Biochemist: The target is a lipoprotein from Aliivibrio, possibly just one domain of it. Its sequence is: MNNLTSASFCILLSLTSLNVVASQQPKELTSYLNSVKSTSLQYGTLLQNYADHFSKKCRRNITVKELQSPVVNKLITATFSSQRYGHETVTMVNRITTNHFNCMQLDKPFKALQNDQQLRKQSPSYVKLINMMGDVELNGDSEIN

The starting design is a 90-residue minibinder: MSKELSPEMKEKLAEIFESLGGNPEFVKRFKEAISGSDSLEDLAKKLKSSSDKPFLAIYRAFFQLVISEFPEYFDDDELLKKIKILFGLD

Folding the sequences together gives this model.
């Protein structure tokens, strides 16, 4: 009897990794983000990063409608435009927007940019630009109004 | 009623659009729209009528920057309101 292995031992070594239910970004969201990146890689990459951060923090995917909301548009535009105001402004904007992210109040990061006193002292022209964009008053559902 | 687009203003608008990192074909398409436009209102209408969802995202960012950087073009609130409605900026 040279076989020390039984058929039940082989069954126990079966991998069930193919049955793992993975959370996936909806095809509609992936397609939208890819199409924005094909139009502008840099802008689309910022939007992708925002959507990924939302998914991690909020335990759900952001919708295309929410991404198209005025509040998200202003935040991404403000973050993107910080590049024109120097490295320190970019660093501060990224820190402020990350620290003030809120799953239930998508307007908080933009309002934090408007109200940060250190950013105003460091980059008064940037804060003037942000204030001219106007206040954000609604979550991601306001675009439809 | 809106101000006419001077060649200098058209160049500045193109610079803002280019700063959004659009691919070369998209930038060329935008510059053709600027060249064919007599006013900012005319440009906005052309861009809206031709926009699909991914183009709309970039055009919204563009107009947000234009409103913020060139407020003197919007002394008449009528134009500002039209652009905000067309692109859903608020």
């Amino acid at each position: 009897m040279n076989n020390l292995t039984s058929a039940s031992f082989c069954i126990l070594l079966s991998l069930t990794s193919l049955n793992v239910v993975a959370s996936q970004q909806p095809k509609e969201l992936t397609s939208y983000l890819n199409s924005v990146k094909s139009t502008s890689l840099q802008y689309g990459t910022l939007l992708q990063n925002y959507a990924d951060h939302f998914s991690k923090k909020c335990r759900r995917n952001i919708t295309v409608k929410e991404l198209q909301s005025p509040v998200v548009n202003k935040l991404i535009t403000a973050t993107f435009s910080s590049q024109r105001y120097g490295h320190e402004t970019v660093t501060m904007v990224n820190r402020i927007t990350t620290n003030h992210f809120n799953c239930m109040q998508l307007d908080k990061p933009f309002k934090a940019l408007q109200n940060d006193q250190q950013l105003r002292k460091q980059s008064p022209s940037y804060v003037k630009l942000i204030n001219m964009m106007g206040d954000v008053e609604l979550n991601g559902d306001s675009e439809i109004n | 009623m809106s101000k006419e687009l001077s060649p200098e203003m058209k160049e500045k608008l193109a610079e803002i659009f280019e700063s959004l990192g659009g691919n070369p074909e998209f930038v060329k398409r935008f510059k053709e729209a600027i060249s064919g436009s007599d006013s900012l209102e005319d440009l906005a209408k052309k861009l809206k009528s031709s926009s699909d969802k991914p183009f709309l995202a970039i055009y919204r960012a563009f107009f947000q920057l234009v409103i913020s950087e060139f407020p003197e073009y919007f002394d008449d609130d009528e134009l500002l309101k039209k652009i905000k409605i067309l692109f859903g900026l608020d």

Where does it sit?

Structural biologist: On a mostly helical surface of the target, taking in the stretches from Tyr32 to Tyr43 and Gln68 to Arg84, plus a patch around Met132. The binder meets it mainly with helix 4 and the region where helix 1 turns into helix 2. All the structures and binding outcomes here are computed, not measured.

Biochemist: The first edit to the binder is Ser19Met, in helix 1, where the serine only grazes target Phe80. Is binding lost?

Structural biologist: No, it's predicted to be preserved. Methionine lies against target Phe80 and Arg84, but the added contact seems to bring little. The starting design remains the current lead.

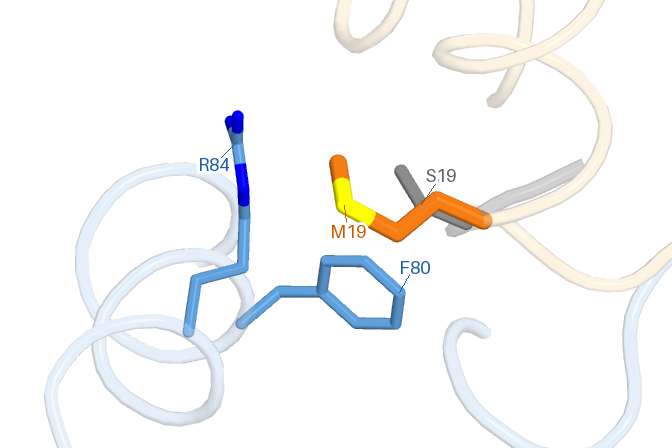
Ser19Met beside target Phe80 and Arg84, with the old side chain gray, the new one orange and target residues blue. Here and below, any dashes link polar atoms that lie close in one sampled model; the text follows the consensus of the predictions, so the two can differ.

Biochemist: Pro54, in helix 4, rests on target Ser35 and Val36. What does Pro54Gly do to the strength of the complex?

Structural biologist: Strengthens it, in the model. The glycine backbone hydrogen-bonds to target Ser35, and binder Ala57 now meets target Val36. Removing the rigid ring probably lets the helix settle differently. This becomes the current lead.

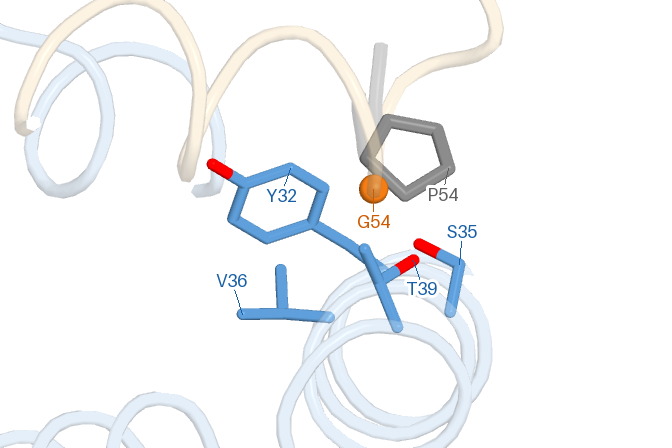
Pro54Gly with target Tyr32, Ser35, Val36 and Thr39.

Biochemist: Loop residue Leu89 brushes target Pro70, Asn73 and Lys74. What happens to binding in the Leu89Val variant?

Structural biologist: It's predicted to go down, so leucine stays. Valine contacts target Ile144, while binder Asp90 loses its salt bridge to target Lys74 and binder Arg60 leaves target Asn73. Branching close to the backbone may reposition the binder's tail.

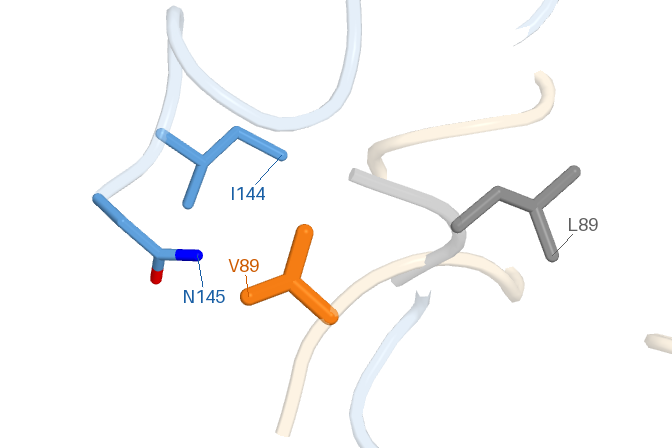
Leu89Val near target Ile144 and Asn145, with the old binder laid onto the new pose.

Biochemist: Lys53, in helix 4, leans on target Tyr32. Is binding lost with Lys53Asp?

Structural biologist: No, the prediction is a gain, and this becomes the current lead. Aspartate still touches Tyr32. Binder Arg60 now hydrogen-bonds to that tyrosine instead of the backbone of target Gln68, and binder Gly54 loses its bond to target Ser35. The negative charge may suit the start of the helix, though these exchanges don't establish a cause.

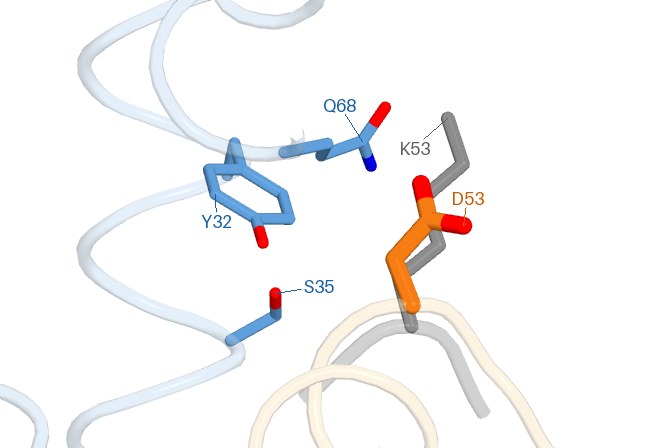
Lys53Asp with target Tyr32, Ser35 and Gln68.

Biochemist: Further along helix 4, Gln64 touches target Lys74, Thr77 and Met133. How does Gln64Asn affect the strength of the complex?

Structural biologist: Not notably, by the prediction, so glutamine stays. The shorter amide keeps only Met133, while binder Ser68 gains a hydrogen bond to that residue's backbone, perhaps compensating.

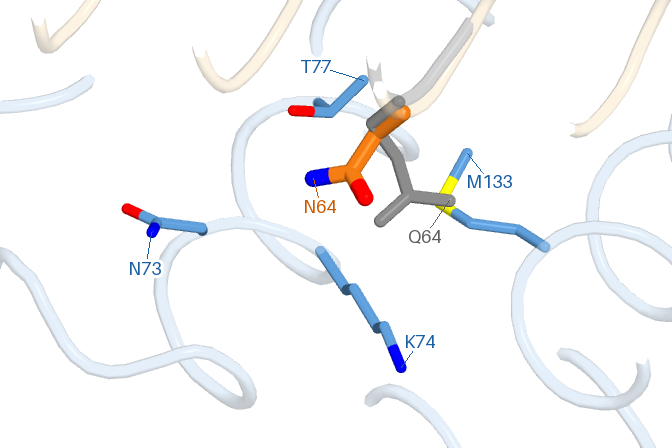
Gln64Asn with target Asn73, Lys74, Thr77 and Met133.

Biochemist: Leu20, in helix 1, sits against target Phe80 and makes a backbone hydrogen bond to target Ser40. What happens to binding with Leu20Gln?

Structural biologist: Predicted binding falls sharply, and the edit is dropped. Glutamine hardly reaches either residue, and the hydrogen bond is gone. A polar amide is probably a poor substitute for leucine against an aromatic ring, and losing that packing may dislodge the backbone too.

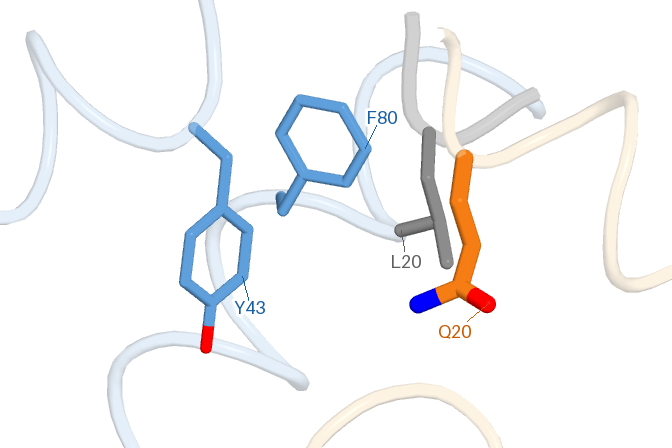
Leu20Gln with target Tyr43 and Phe80.

Biochemist: Ala61, in helix 4, nestles against target Tyr43 and Thr77. Is binding lost with Ala61Ser?

Structural biologist: No, it's expected to hold. Serine keeps both contacts and hydrogen-bonds to target Tyr43, Asn73 and Thr77. It seems small enough to fit, but those bonds may only repay the cost of stripping water from its hydroxyl. Alanine stays.

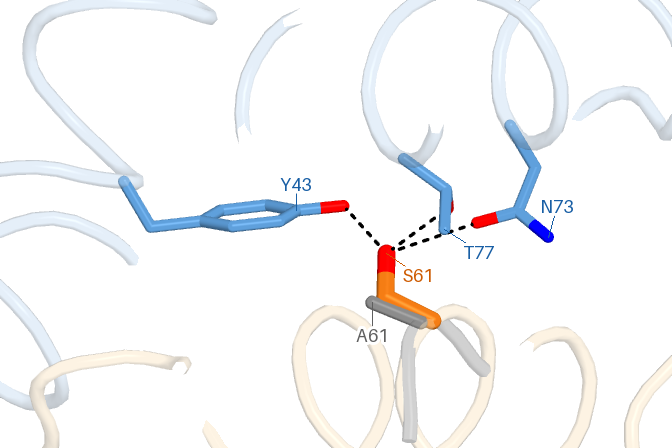
Ala61Ser with target Tyr43, Asn73 and Thr77.

Biochemist: In helix 2, Phe26 covers target Thr39. What does Phe26Tyr do to the strength of the complex?

Structural biologist: Weakens it, in the model, so phenylalanine stays. The ring still meets Thr39, and the contacts don't clearly explain the decline. The added hydroxyl may be awkward to accommodate.

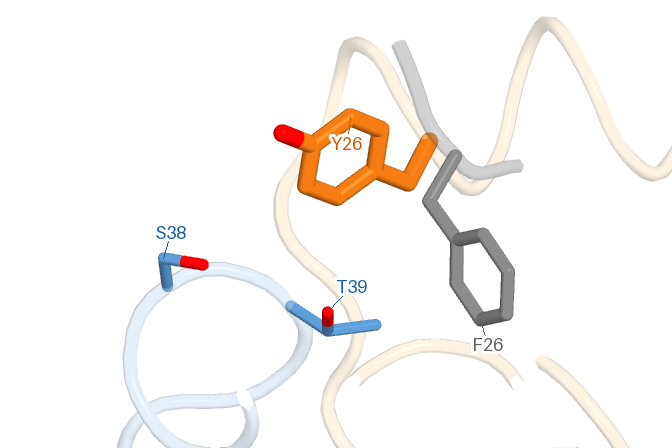
Phe26Tyr with target Ser38 and Thr39.

Biochemist: Leu65, in helix 4, lies against target Thr77 and Leu129. What happens to binding in the Leu65Tyr variant?

Structural biologist: It's predicted to drop steeply. Tyrosine keeps Leu129, reaches target Ser81 and hydrogen-bonds to target Arg84, but gives up Thr77. The ring is probably too bulky for the space leucine fills, whatever new contacts it makes. Leucine is retained.

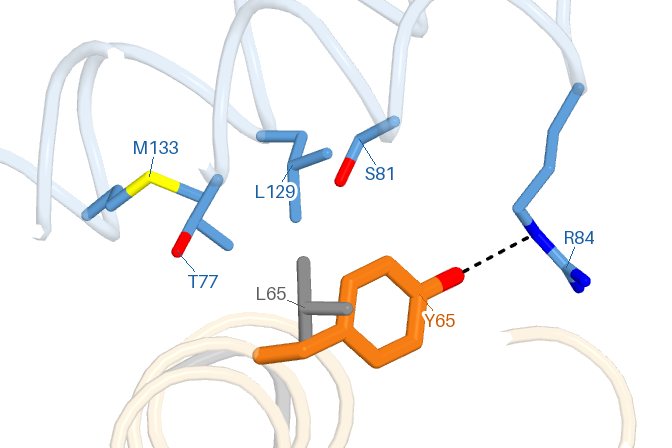
Leu65Tyr with target Thr77, Ser81, Arg84, Leu129 and Met133.

Biochemist: This round returns to binder Phe26, on target Thr39. Is binding lost with Phe26Met?

Structural biologist: No, computed binding is about the same. Methionine keeps the Thr39 contact, and binder Asn23 now rests there too. Taken with the tyrosine result, that suggests nonpolar character matters more than a ring. The current lead is unchanged.

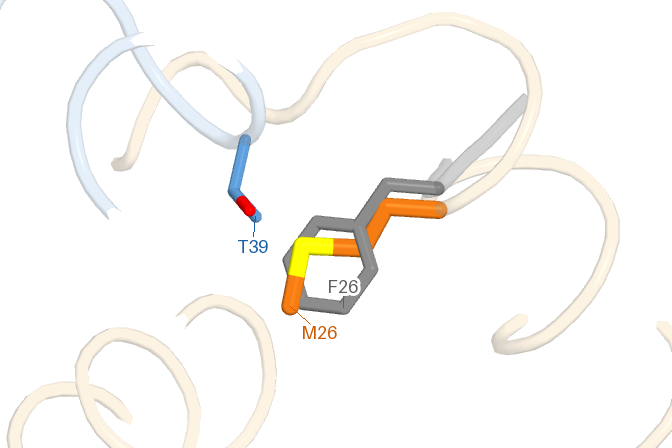
Phe26Met with target Thr39.

Biochemist: Arg60, in helix 4, hydrogen-bonds to target Tyr32 and touches target Gln68. What does Arg60Lys do to the complex's strength?

Structural biologist: Nothing notable is predicted, so arginine stays. Lysine bonds to the backbone of Gln68 instead. Either long, positive side chain can apparently find a partner, so the Tyr32 bond looks dispensable.

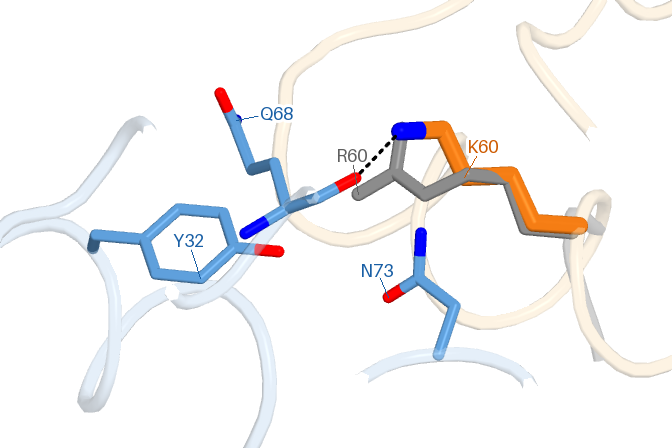
Arg60Lys with target Tyr32, Gln68 and Asn73.

Biochemist: Pro71, in the loop after helix 4, contacts target Met132. What happens to binding with Pro71Tyr?

Structural biologist: It's expected to stay put. Tyrosine rests on the same methionine and finds no further partner, which may be why its size adds nothing. Proline is kept.

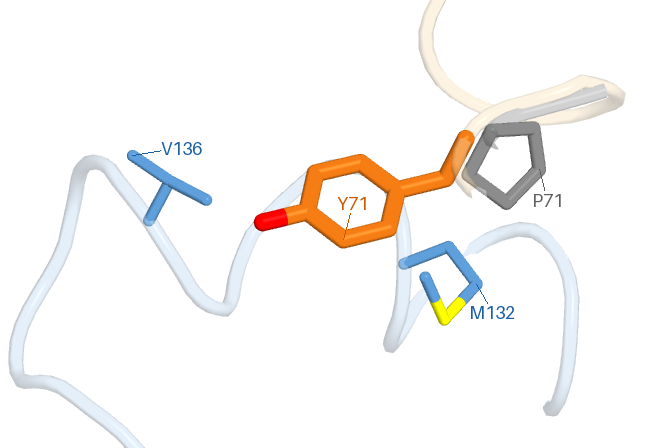
Pro71Tyr with target Met132 and Val136.

Biochemist: Back to binder Ala61, against target Tyr43 and Thr77. Is binding lost with Ala61Ile?

Structural biologist: Yes, predicted binding declines, and the edit is set aside. Isoleucine touches both residues, but binder Gly21 loses its backbone hydrogen bond to target Ser40. The extra bulk may wedge the surfaces apart.

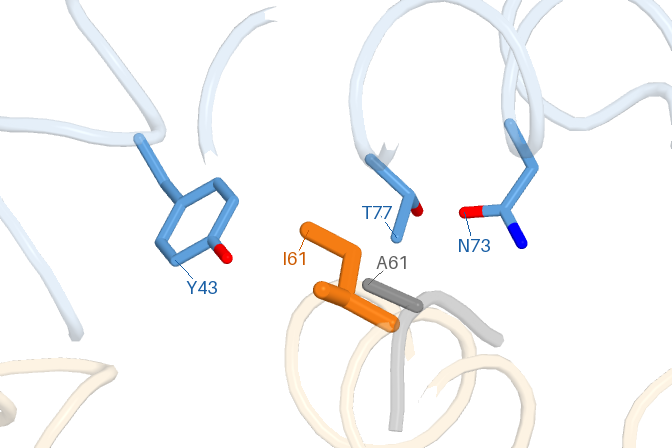
Ala61Ile with target Tyr43, Asn73 and Thr77.

Biochemist: Gly22, in the loop after helix 1, only skims target Thr39 and Ser40. What does Gly22Val do to the strength of the complex?

Structural biologist: Little, according to the model. Valine makes equally faint contact, so a side chain here probably has little to engage. Glycine stays.

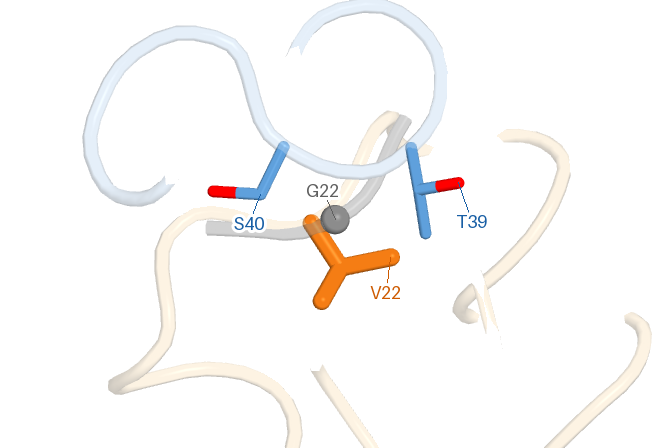
Gly22Val with target Thr39 and Ser40.

Biochemist: Binder Ala61 again, with its methyl on target Tyr43 and Thr77. What happens to binding in the Ala61Gly variant?

Structural biologist: It's predicted to go down, so alanine remains. Glycine nearly loses touch with both residues. Removing the methyl probably leaves a gap and may loosen the helix. With serine tolerated and isoleucine disfavored, this looks like a small space that needs filling.

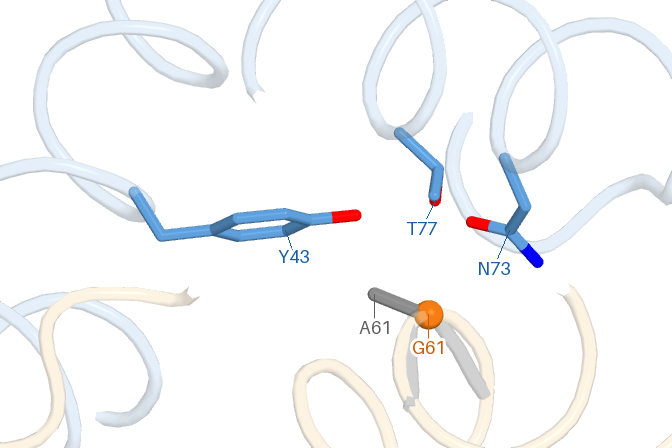
Ala61Gly with target Tyr43, Asn73 and Thr77.

Biochemist: Binder Gln64 spans target Lys74, Thr77 and Met133. Is binding lost with Gln64Glu?

Structural biologist: No, it's preserved in the model. Glutamate forms a salt bridge with Lys74 but lets go of the other two, plausibly an even trade. The current lead keeps glutamine.

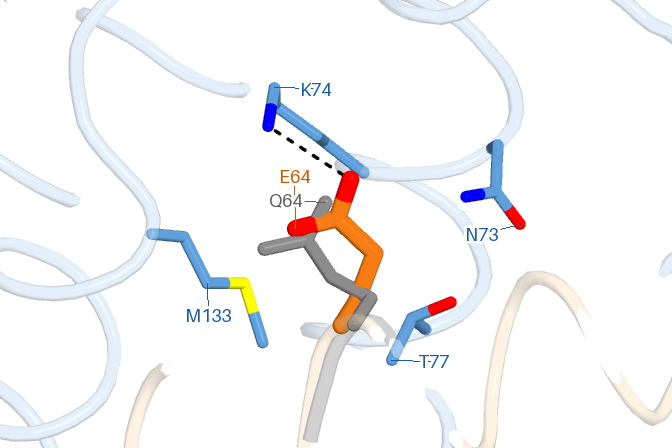
Gln64Glu with target Asn73, Lys74, Thr77 and Met133.

Biochemist: At the binder's C-terminus, Asp90 makes a salt bridge with target Lys74 and touches target Leu138. What does Asp90Glu do to the complex's strength?

Structural biologist: Nothing notable, by the prediction, so aspartate stays. Glutamate loses both contacts and just brushes target Pro70 and Val136. That salt bridge probably contributes little, so its loss alone is unlikely to explain the Leu89Val result.

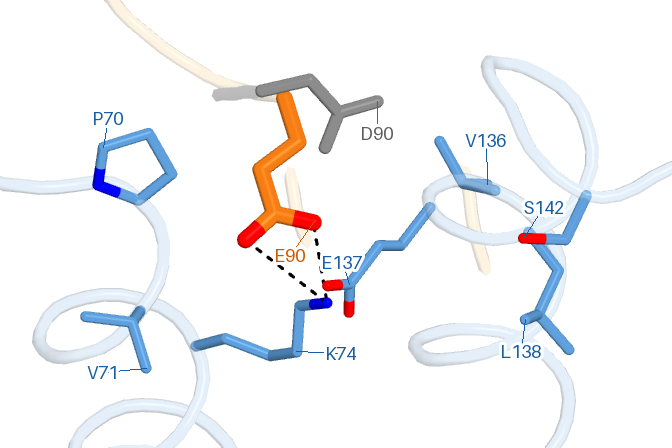
Asp90Glu with nearby target residues, including Pro70, Lys74, Val136 and Leu138.

Biochemist: Which design comes out best overall?

Structural biologist: The one carrying Pro54Gly and Lys53Asp. It is predicted to bind better than the starting design, and its interface is modelled with confidence. Its sequence is: MSKELSPEMKEKLAEIFESLGGNPEFVKRFKEAISGSDSLEDLAKKLKSSSDDGFLAIYRAFFQLVISEFPEYFDDDELLKKIKILFGLD

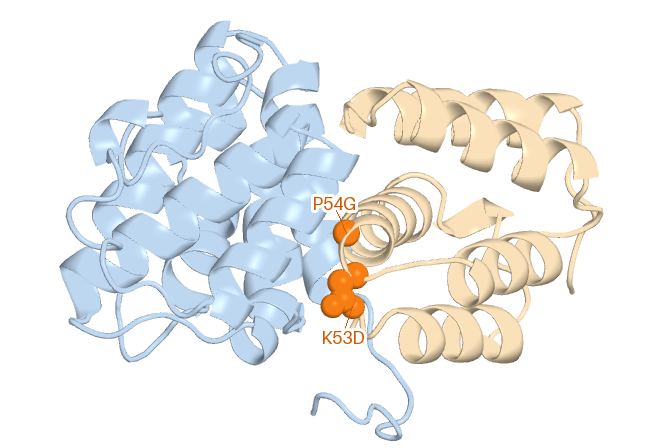
The whole final complex, with the target pale blue, the binder pale orange and the side chains that differ from the start as orange spheres.

Biochemist: So what does this target want from a binder?

Structural biologist: The predictions favor closely fitted, largely nonpolar contacts at four binder positions: leucine at 20 against target Phe80, phenylalanine or methionine at 26 over target Thr39, alanine or the similarly small serine at 61 against target Tyr43 and Thr77, and leucine at 65 against target Thr77 and Leu129. Backbone hydrogen bonds from binder Leu20 and Gly21 to target Ser40 accompany that packing. Near target Tyr32 and Ser35, they favor aspartate at binder position 53 and glycine at 54.

Binder positions 19, 22, 60, 64, 71 and 90 tolerate the replacements tried, and a new hydrogen bond or salt bridge doesn't reliably improve predicted binding. The changes to avoid most are polar glutamine at 20 and bulky tyrosine at 65, followed by tyrosine at 26, isoleucine or glycine at 61, and valine at 89.